# Nanobody variants against an acyl-ACP thioesterase

The target is an acyl-ACP thioesterase from Eubacteriaceae, or possibly one domain of it. Its site spans several strands and adjoining loops, mixing hydrophobic and charged side chains.

Target sequence: MEERLDESRVFYQDQKIYTYDCLQNYCASPVSVLNYFQEIALEHSAALNAGPYELDQMHLAWMVVKYHIDILEYPRFLQTVRVGTWAGAAQGFIANRGFVLKDLDGKVLANGQSHWMMMDFDKQHIVRVSDEAINEVYQFKDENEKYKIPRLKRVSEWDGNREFTVRYLDIDYNGHVNNVRYLAWAVETIPPEMIAEVEVASFDILYKEQAKFGDVISAKFKAVQPNVYRVDIDSSDGQLLCQIGMTLRPTSKRPNHEG

Starting nanobody (VHH): QVQLQESGGGLVQPGGSLRLSCAASGFESDFFIESWVRQAPGEGREWVSDITDIGSITFYADSVKGRFTIARDNVKNTLYLLMDSLKSDDTAVYYCARVDDFDISYGRLDYAHWGQGTQVTVSS

A model of the two together, with the target as the first chain:
Amino acid sequence: MEERLDESRVFYQDQKIYTYDCLQNYCASPVSVLNYFQEIALEHSAALNAGPYELDQMHLAWMVVKYHIDILEYPRFLQTVRVGTWAGAAQGFIANRGFVLKDLDGKVLANGQSHWMMMDFDKQHIVRVSDEAINEVYQFKDENEKYKIPRLKRVSEWDGNREFTVRYLDIDYNGHVNNVRYLAWAVETIPPEMIAEVEVASFDILYKEQAKFGDVISAKFKAVQPNVYRVDIDSSDGQLLCQIGMTLRPTSKRPNHEG
Amino acid sequence: QVQLQESGGGLVQPGGSLRLSCAASGFESDFFIESWVRQAPGEGREWVSDITDIGSITFYADSVKGRFTIARDNVKNTLYLLMDSLKSDDTAVYYCARVDDFDISYGRLDYAHWGQGTQVTVSS
């Protein structure tokens, strides 16, 4: 009973996998995959004349609320892949966006969903994105139910934490910490003895507050099951910045050099 | 069981200040908007201020802008309204209210959860 994806709605771009995308196993990292999806969302909006420059002129901004991403197979160094995105549903104040990563033969390598809200800084309110004006731009046609993302499990006791300083190069073109950095910090909580033997099969990210340049953030982690990690990222003054869940699996690919 | 519980109301002179609190308990949600809404005697409800838990973005009615400040302590799970330069027109029962998650239509008076209210009286 699943609806198939209408390919005519999907905005695609080719992406070649370069060395700076890869881990030492010559596969793209989960952070690289998220970065491809983040970028294609911006490019799609730009193609609709609703990109960051156009919105900034109107004192409007999109803010990502959450991601859910499944990675079925990681692309390899020098592979060319197709990154796709589409506007899904809009209900009240939340717009939904879908993602797909395919090889050139059409095999799905990763897919995902995201939730977004729009801010109007002139009128000082959250924009009702289901309004006809917004729908005329993005053509949201799906039912909201198709884009539900389950809540992350609550954690009251943590196994430990890792501290990270927010560095200059963590700041993106928009003057804020690049949203992919939170996933990168979460991945660093995976024990070093495991990191060469596992890969991220799926992740969920819920964004709460932005990290600030120069802060020392704390990534608190718990292995809720051997292959399931929860991470909360706090500012130095205890403010929750981001919540992350990761499901791990044994890696199907090894580094080219046997260690 | 979800609950919102206001406190901090009272009698204050014009030009005075008051801080309202609203303790939230039992909620499990990814995103919420919390608000103050007031009702003067014989009148309908009037939206006062909103705060989101994403980005801690705040909004104010024109009648209170510059005088009232909404804030949230996420550790204590408590919403605040700091009211300065109070006027007789601010006399009302003040309610905290909340809507969770973005899947439901949101209007400024269409909150899913409400507190019992706390009385604020501004008189000389």

All structures and effects on binding here are computed from models of the complex, not measured. Numbering runs sequentially along each chain, without an antibody scheme. Each round modifies the parent sequence, the best design so far, and is compared with it.

## The charged edge and CDR3

Round 1 changes D to Y at position 53 in CDR2 and Y to R at position 106 in CDR3. Binder D53 forms a salt bridge with target K208, while Y106 rests on target F93 and makes a backbone hydrogen bond to target R128. Carrying both substitutions, the modelled complex appears far less stable than that of the parent sequence. No reliable pose emerges. Arginine near target R128 may be repelled, but the two effects cannot be separated.

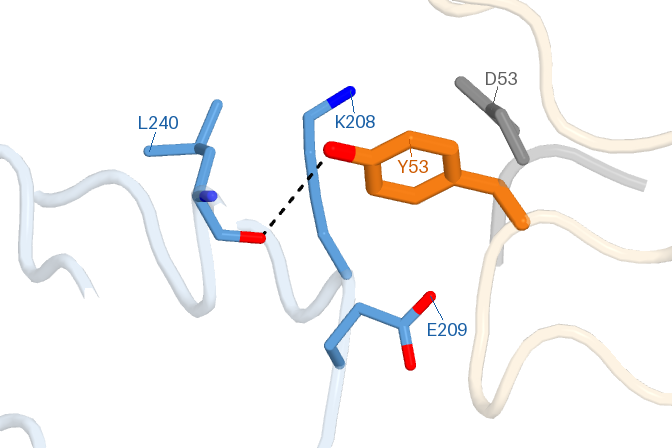
D to Y at position 53, with the old side chain gray, the new one orange, and target K208, E209 and L240 blue. These views use one predicted model apiece and draw its polar contacts as dashes; the text goes by what most predictions agree on, which may be fewer bonds.

Round 2 changes D to K at position 30 in CDR1. The aspartate lies against target K66, R151 and L206, forming a salt bridge with K66 and a backbone hydrogen bond to target K208. Introduce lysine and the result is a steep decline in predicted binding. The binder cannot be placed with confidence, probably because a positive charge now faces basic neighbours.

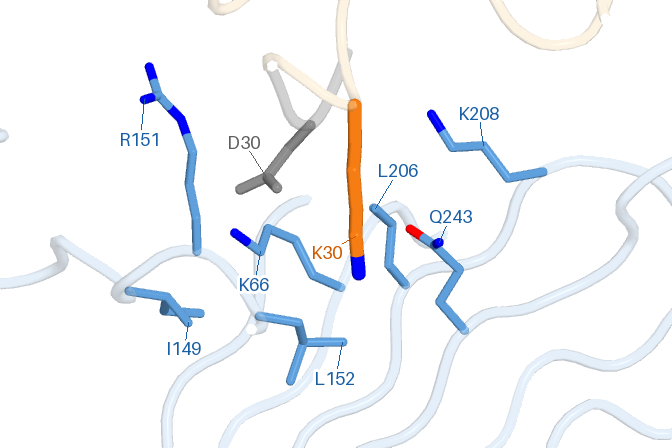
D to K at position 30, laid onto the earlier pose beside target K66, R151, L206 and K208.

Round 3 changes D to Y at position 30, replacing the same partner of target K66 with a neutral ring. Introduced into the binder, tyrosine gives a computed affinity that is severely compromised. Its pose is uncertain too. Together, these variants suggest that this basic patch favors a small acidic side chain.

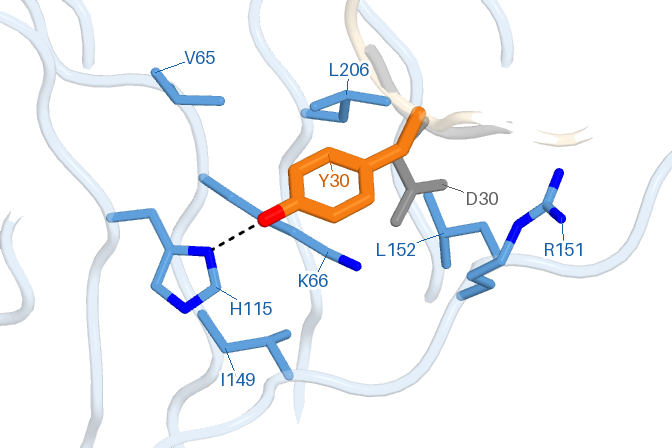
D to Y at position 30, with target K66, H115, R151 and L206.

Round 4 changes F to D at position 102 in CDR3, where phenylalanine has no consistent target contact. With aspartate, the binder is predicted to end up binding worse. No dependable pose results, and the contacts do not explain the loss.

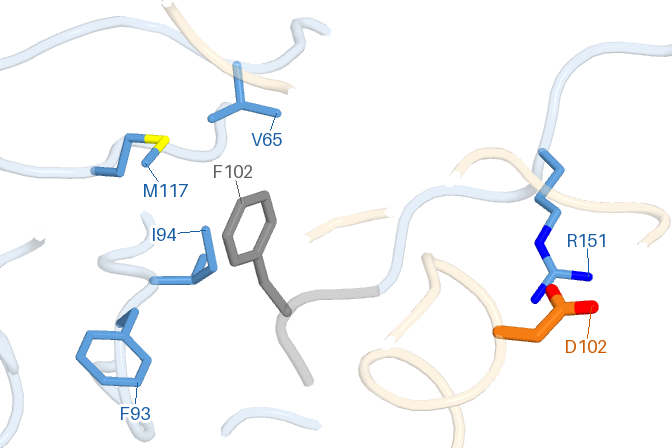
F to D at position 102, laid onto the earlier pose near target F93, I94 and M117.

## The strand surface under CDR1 and CDR2

Round 5 changes I to L at position 33 in CDR1, which leans on target I126. Carrying leucine, the complex appears less stable in the prediction. The binder's placement is unresolved. Since the two side chains are equal in size, isoleucine's branching may matter to the fit.

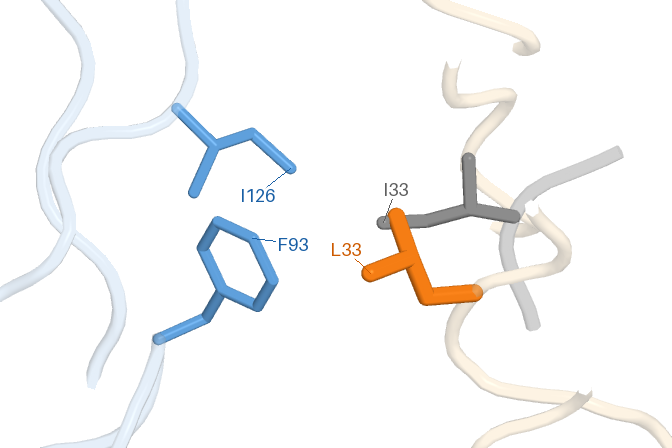
I to L at position 33, with target F93 and I126.

Round 6 changes T to P at position 52 in CDR2 and D to R at position 101 in CDR3. Binder T52 touches target I126, and binder D101 forms a salt bridge with target R151. Introduce the pair and predicted binding falls sharply. There is no trustworthy pose to inspect. Proline could distort CDR2 and arginine could repel target R151, and either might account for the loss.

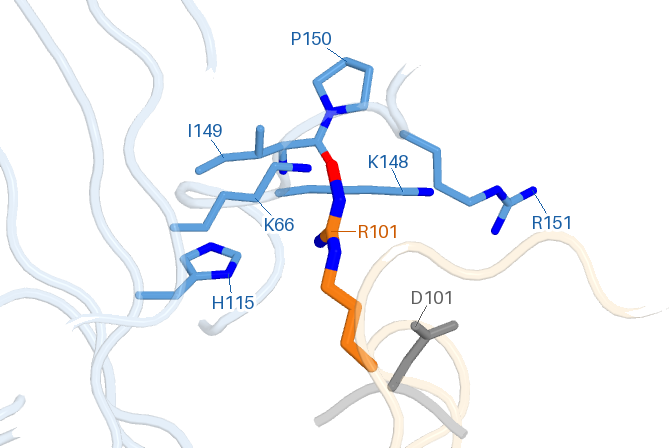
D to R at position 101, with target K66, K148 and R151.

Round 7 changes I to Y at position 54 in CDR2, which sits against target V65 and M117. Tyrosine gives an expected affinity that is compromised. The model settles on no clear arrangement, so crowding of this hydrophobic patch by a larger, more polar side chain is only an inference.

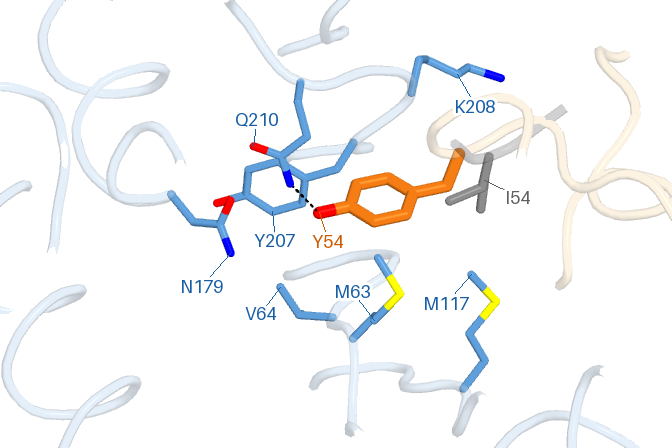
I to Y at position 54, with target M63, M117, Y207 and K208.

## CDR3 and CDR1 around target Q91 to I94

Round 8, still built on the starting design, changes I to E at position 104 in CDR3. The isoleucine has no lasting target contact. With glutamate, the binder is predicted to bind better, and this variant becomes the parent sequence. Binder E104 lies against target Q91 and hydrogen bonds to it, while binder R108 gains a hydrogen bond to the backbone of target K123. A polar side chain seems to make use of an amide that isoleucine leaves unengaged.

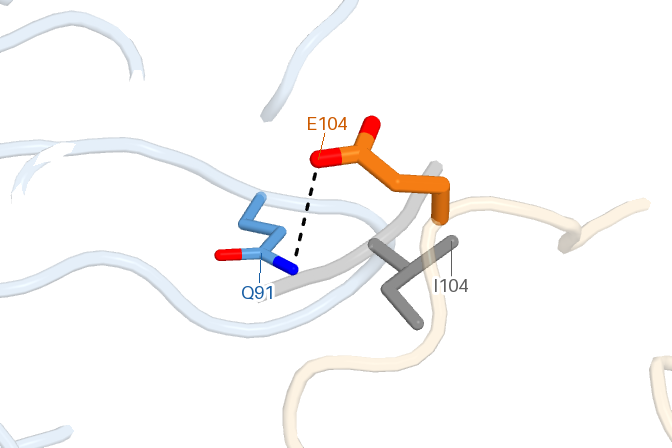
I to E at position 104 beside target Q91, with the old binder laid onto the new pose.

Round 9 changes F to L at position 32 in CDR1 and F to Y at position 102. Binder F32 makes no persistent contact, while F102 now touches target H115 and makes a backbone hydrogen bond to target Q91. Carrying both, the modelled complex appears much less stable.

Binder L32 meets target I94, and Y102 touches target H115 and K148 and hydrogen bonds to the backbone of target I149. Binder D101 also pairs with target K66. However, the pose shifts: binder D30 loses its backbone bond to target K208, and binder F31 leaves target I94 and M117. The new contacts apparently fail to repay that displacement, though neither substitution can be blamed alone.

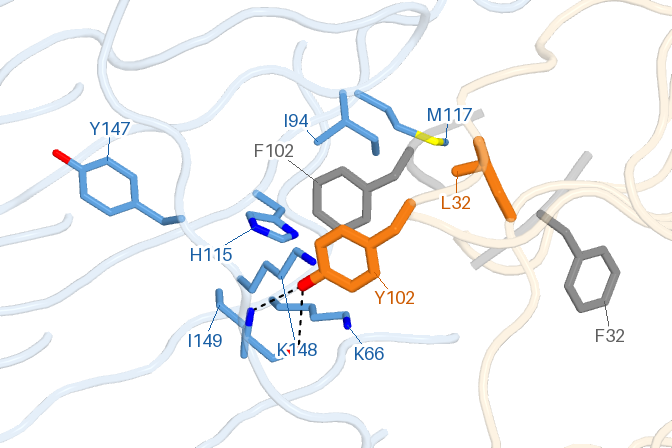
F to Y at position 102 and F to L at position 32, with target I94, H115, K148 and I149.

Round 10 changes F to V at position 31 in CDR1, where the ring contacts target V65, F93, I94 and M117. Introduce valine and predicted binding improves, so it joins E104 in the parent sequence. V31 keeps only target V65 and F93. Binder F102 now reaches target I94 and binder Y106 reaches target H125, although binder F59 loses target M119. The smaller side chain plausibly leaves CDR3 room to settle.

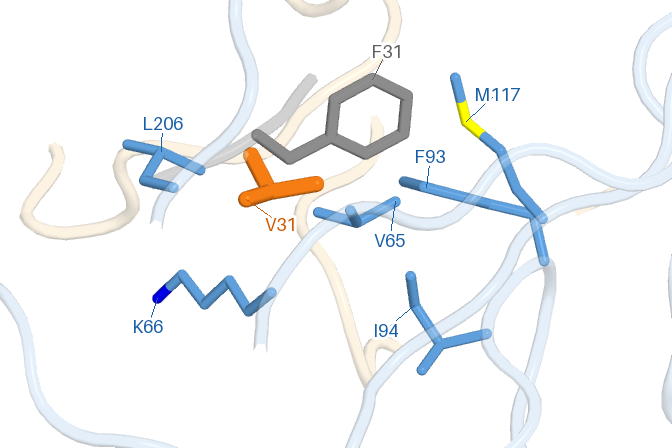
F to V at position 31, with target V65, F93, I94 and M117.

Round 11 changes F to D at position 102 in this new background. The phenylalanine now nestles among target Q91, I94, H115 and K148, keeping its backbone bond to Q91. Aspartate gives a predicted affinity that is greatly reduced. No convincing pose is found. A short, charged side chain probably cannot replace the ring's packing, which may explain a larger loss than in round 4, where the ring is less engaged.

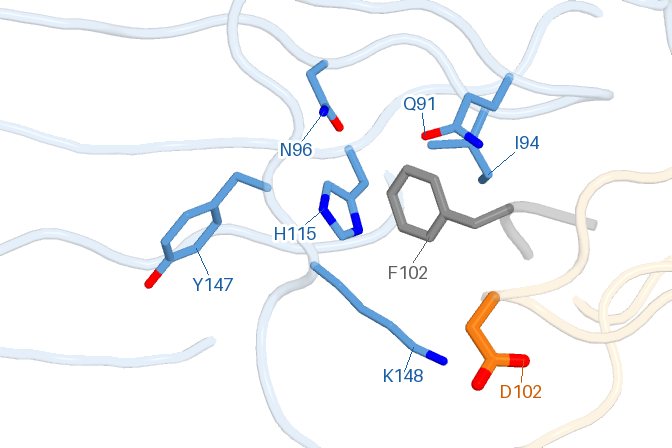
F to D at position 102, laid onto the earlier pose among target Q91, I94, H115 and K148.

Round 12 changes D to S at position 53 and D to E at position 101. Binder D53 still pairs with target K208, while D101 now touches target I94. With these substitutions, the binder is expected to bind better, and both enter the parent sequence.

S53 only grazes target K208 and E209. E101 keeps target I94 and adds a salt bridge to target K66 and a hydrogen bond to target H115. Meanwhile, binder D30 gives up its bridge to K66, E104 loses a backbone bond to target R128, and Y106 leaves target H125. Glutamate's extra methylene likely supplies useful reach, but its contribution is not isolated from serine's.

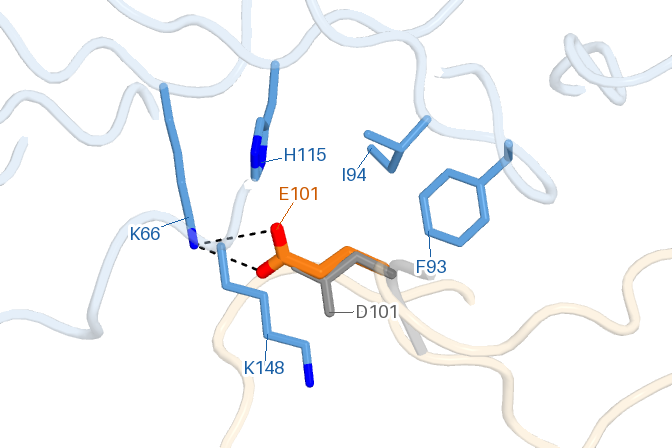
D to E at position 101, with target K66, I94 and H115.

## CDR2 along target Y207 to E209

Round 13 changes F to Y at position 27 in CDR1 and S to T at position 56 in CDR2. Binder F27 has no regular target partner, while S56 hydrogen bonds to target E209 through both backbone and side chain. Carrying the pair, the complex is computed to be far less stable. Its geometry is uncertain. Threonine's methyl group may disturb the bonds to E209, or tyrosine may alter the shape of CDR1.

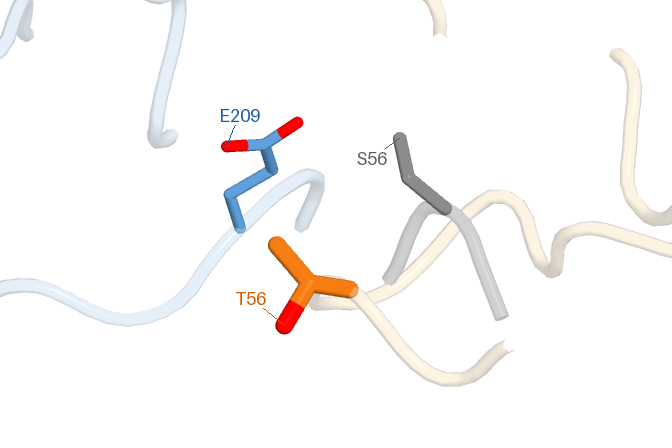
S to T at position 56, with target E209.

Round 14 changes I to R at position 54, which now contacts target V65, M117, Y207 and K208. Introduce arginine and modelled binding declines steeply. The pose shifts, and R54 retains only target Y207. Taken with the tyrosine variant, this suggests a spot suited to a compact aliphatic side chain.

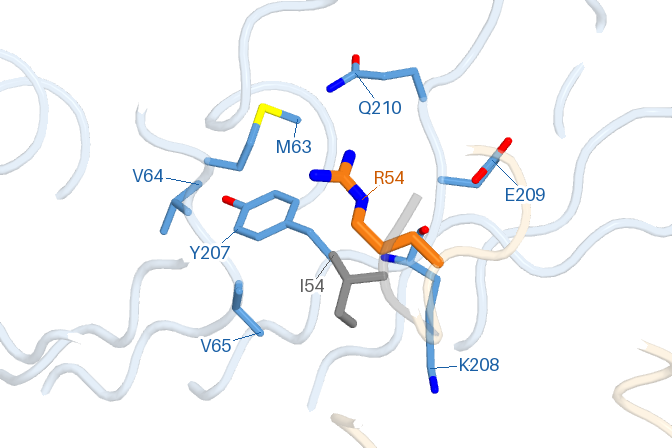
I to R at position 54, with target V65, Y207 and K208.

## The loops flanking target F93

Round 15 changes E to Y at position 28 in CDR1 and Y to F at position 106. Binder E28 only brushes target R151. Y106 lies against target F93, I126 and R128 and hydrogen bonds to the I126 backbone. Together, the substitutions give a predicted affinity that is badly compromised.

Y28 makes a backbone hydrogen bond to target R151, but F106 keeps just a glancing contact with target R128. Binder V31 loses target F93 and binder I54 loses target M117, while binder I33 picks up M117 and D30 regains its backbone bond to target K208. The missing hydroxyl may be what anchors the ring, although position 28 could share responsibility.

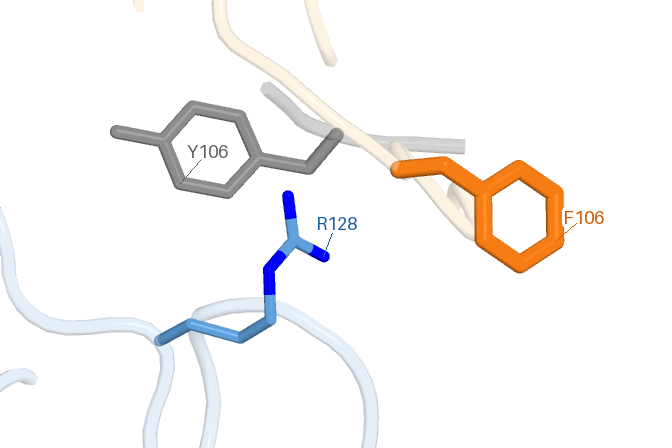
Y to F at position 106 beside target R128, with the old binder laid onto the new pose.

Round 16 changes V to F at position 31, where valine touches target V65 and F93. With phenylalanine back, the binder is predicted to end up binding far worse. F31 adds target I94 and binder D30 recovers its bridge to target K66, but binder E101 loses its hydrogen bond to target H115. As in round 10, the larger side chain seems to compete with CDR3 for space.

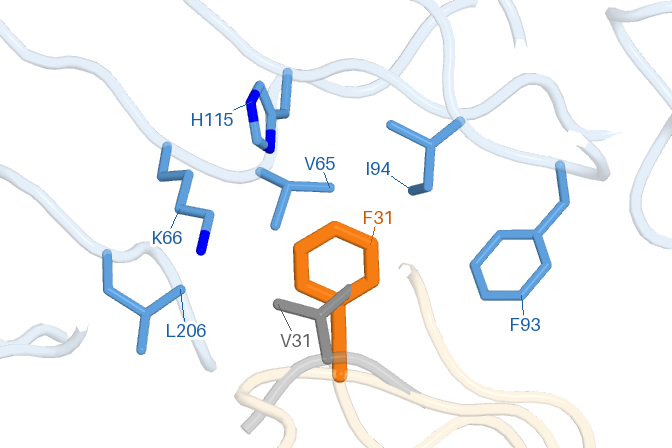
V to F at position 31, with target V65, F93, I94 and H115.

## The whole interface

The best design is the parent sequence from round 12, predicted to bind far better than the start and modelled with a confident interface. It carries F to V at position 31, D to S at position 53, D to E at position 101 and I to E at position 104.

Final sequence: QVQLQESGGGLVQPGGSLRLSCAASGFESDVFIESWVRQAPGEGREWVSDITSIGSITFYADSVKGRFTIARDNVKNTLYLLMDSLKSDDTAVYYCARVDEFDESYGRLDYAHWGQGTQVTVSS

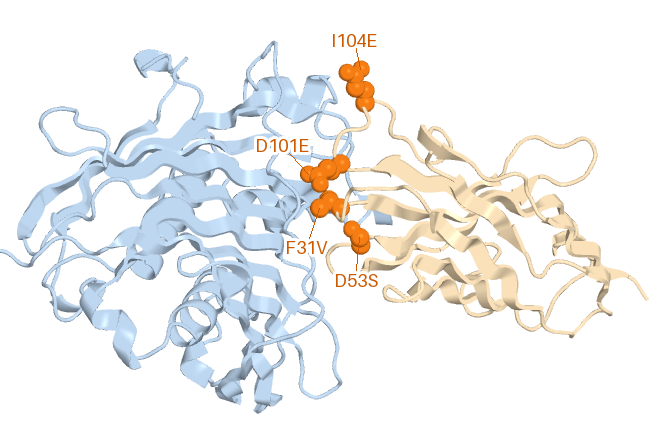
The final complex, with the target pale blue, the binder pale orange, and side chains that differ from the start as orange spheres.

The predictions favor compact, branched side chains over the target's hydrophobic surface: binder V31 on target V65 and F93, I33 on target F93 and I126, and I54 among target V65, M117 and Y207. Binder T52, I57 and F59 extend this packing, though none is varied alone. Aromatic rings are favored in CDR3, with F102 against target H115 and K148, and Y106 against target F93 with its hydroxyl at the target's I126 backbone.

Around that surface, the models favor acidic binder residues: D30 beside target R151, E101 reaching target K66 and H115, and E104 beside target Q91. Binder G55 and S56 hydrogen bond to target K208 and E209, while the salt bridge from position 53 appears dispensable, at least alongside E101.

The predictions argue against removing the acid at position 30, adding bulk at 31 or 54, and putting aspartate at 102. Arginine at 101 or 106 also looks risky, though that evidence comes from paired substitutions. Above all, they favor side chains that leave neighbouring loops well seated over those that simply touch more of the target.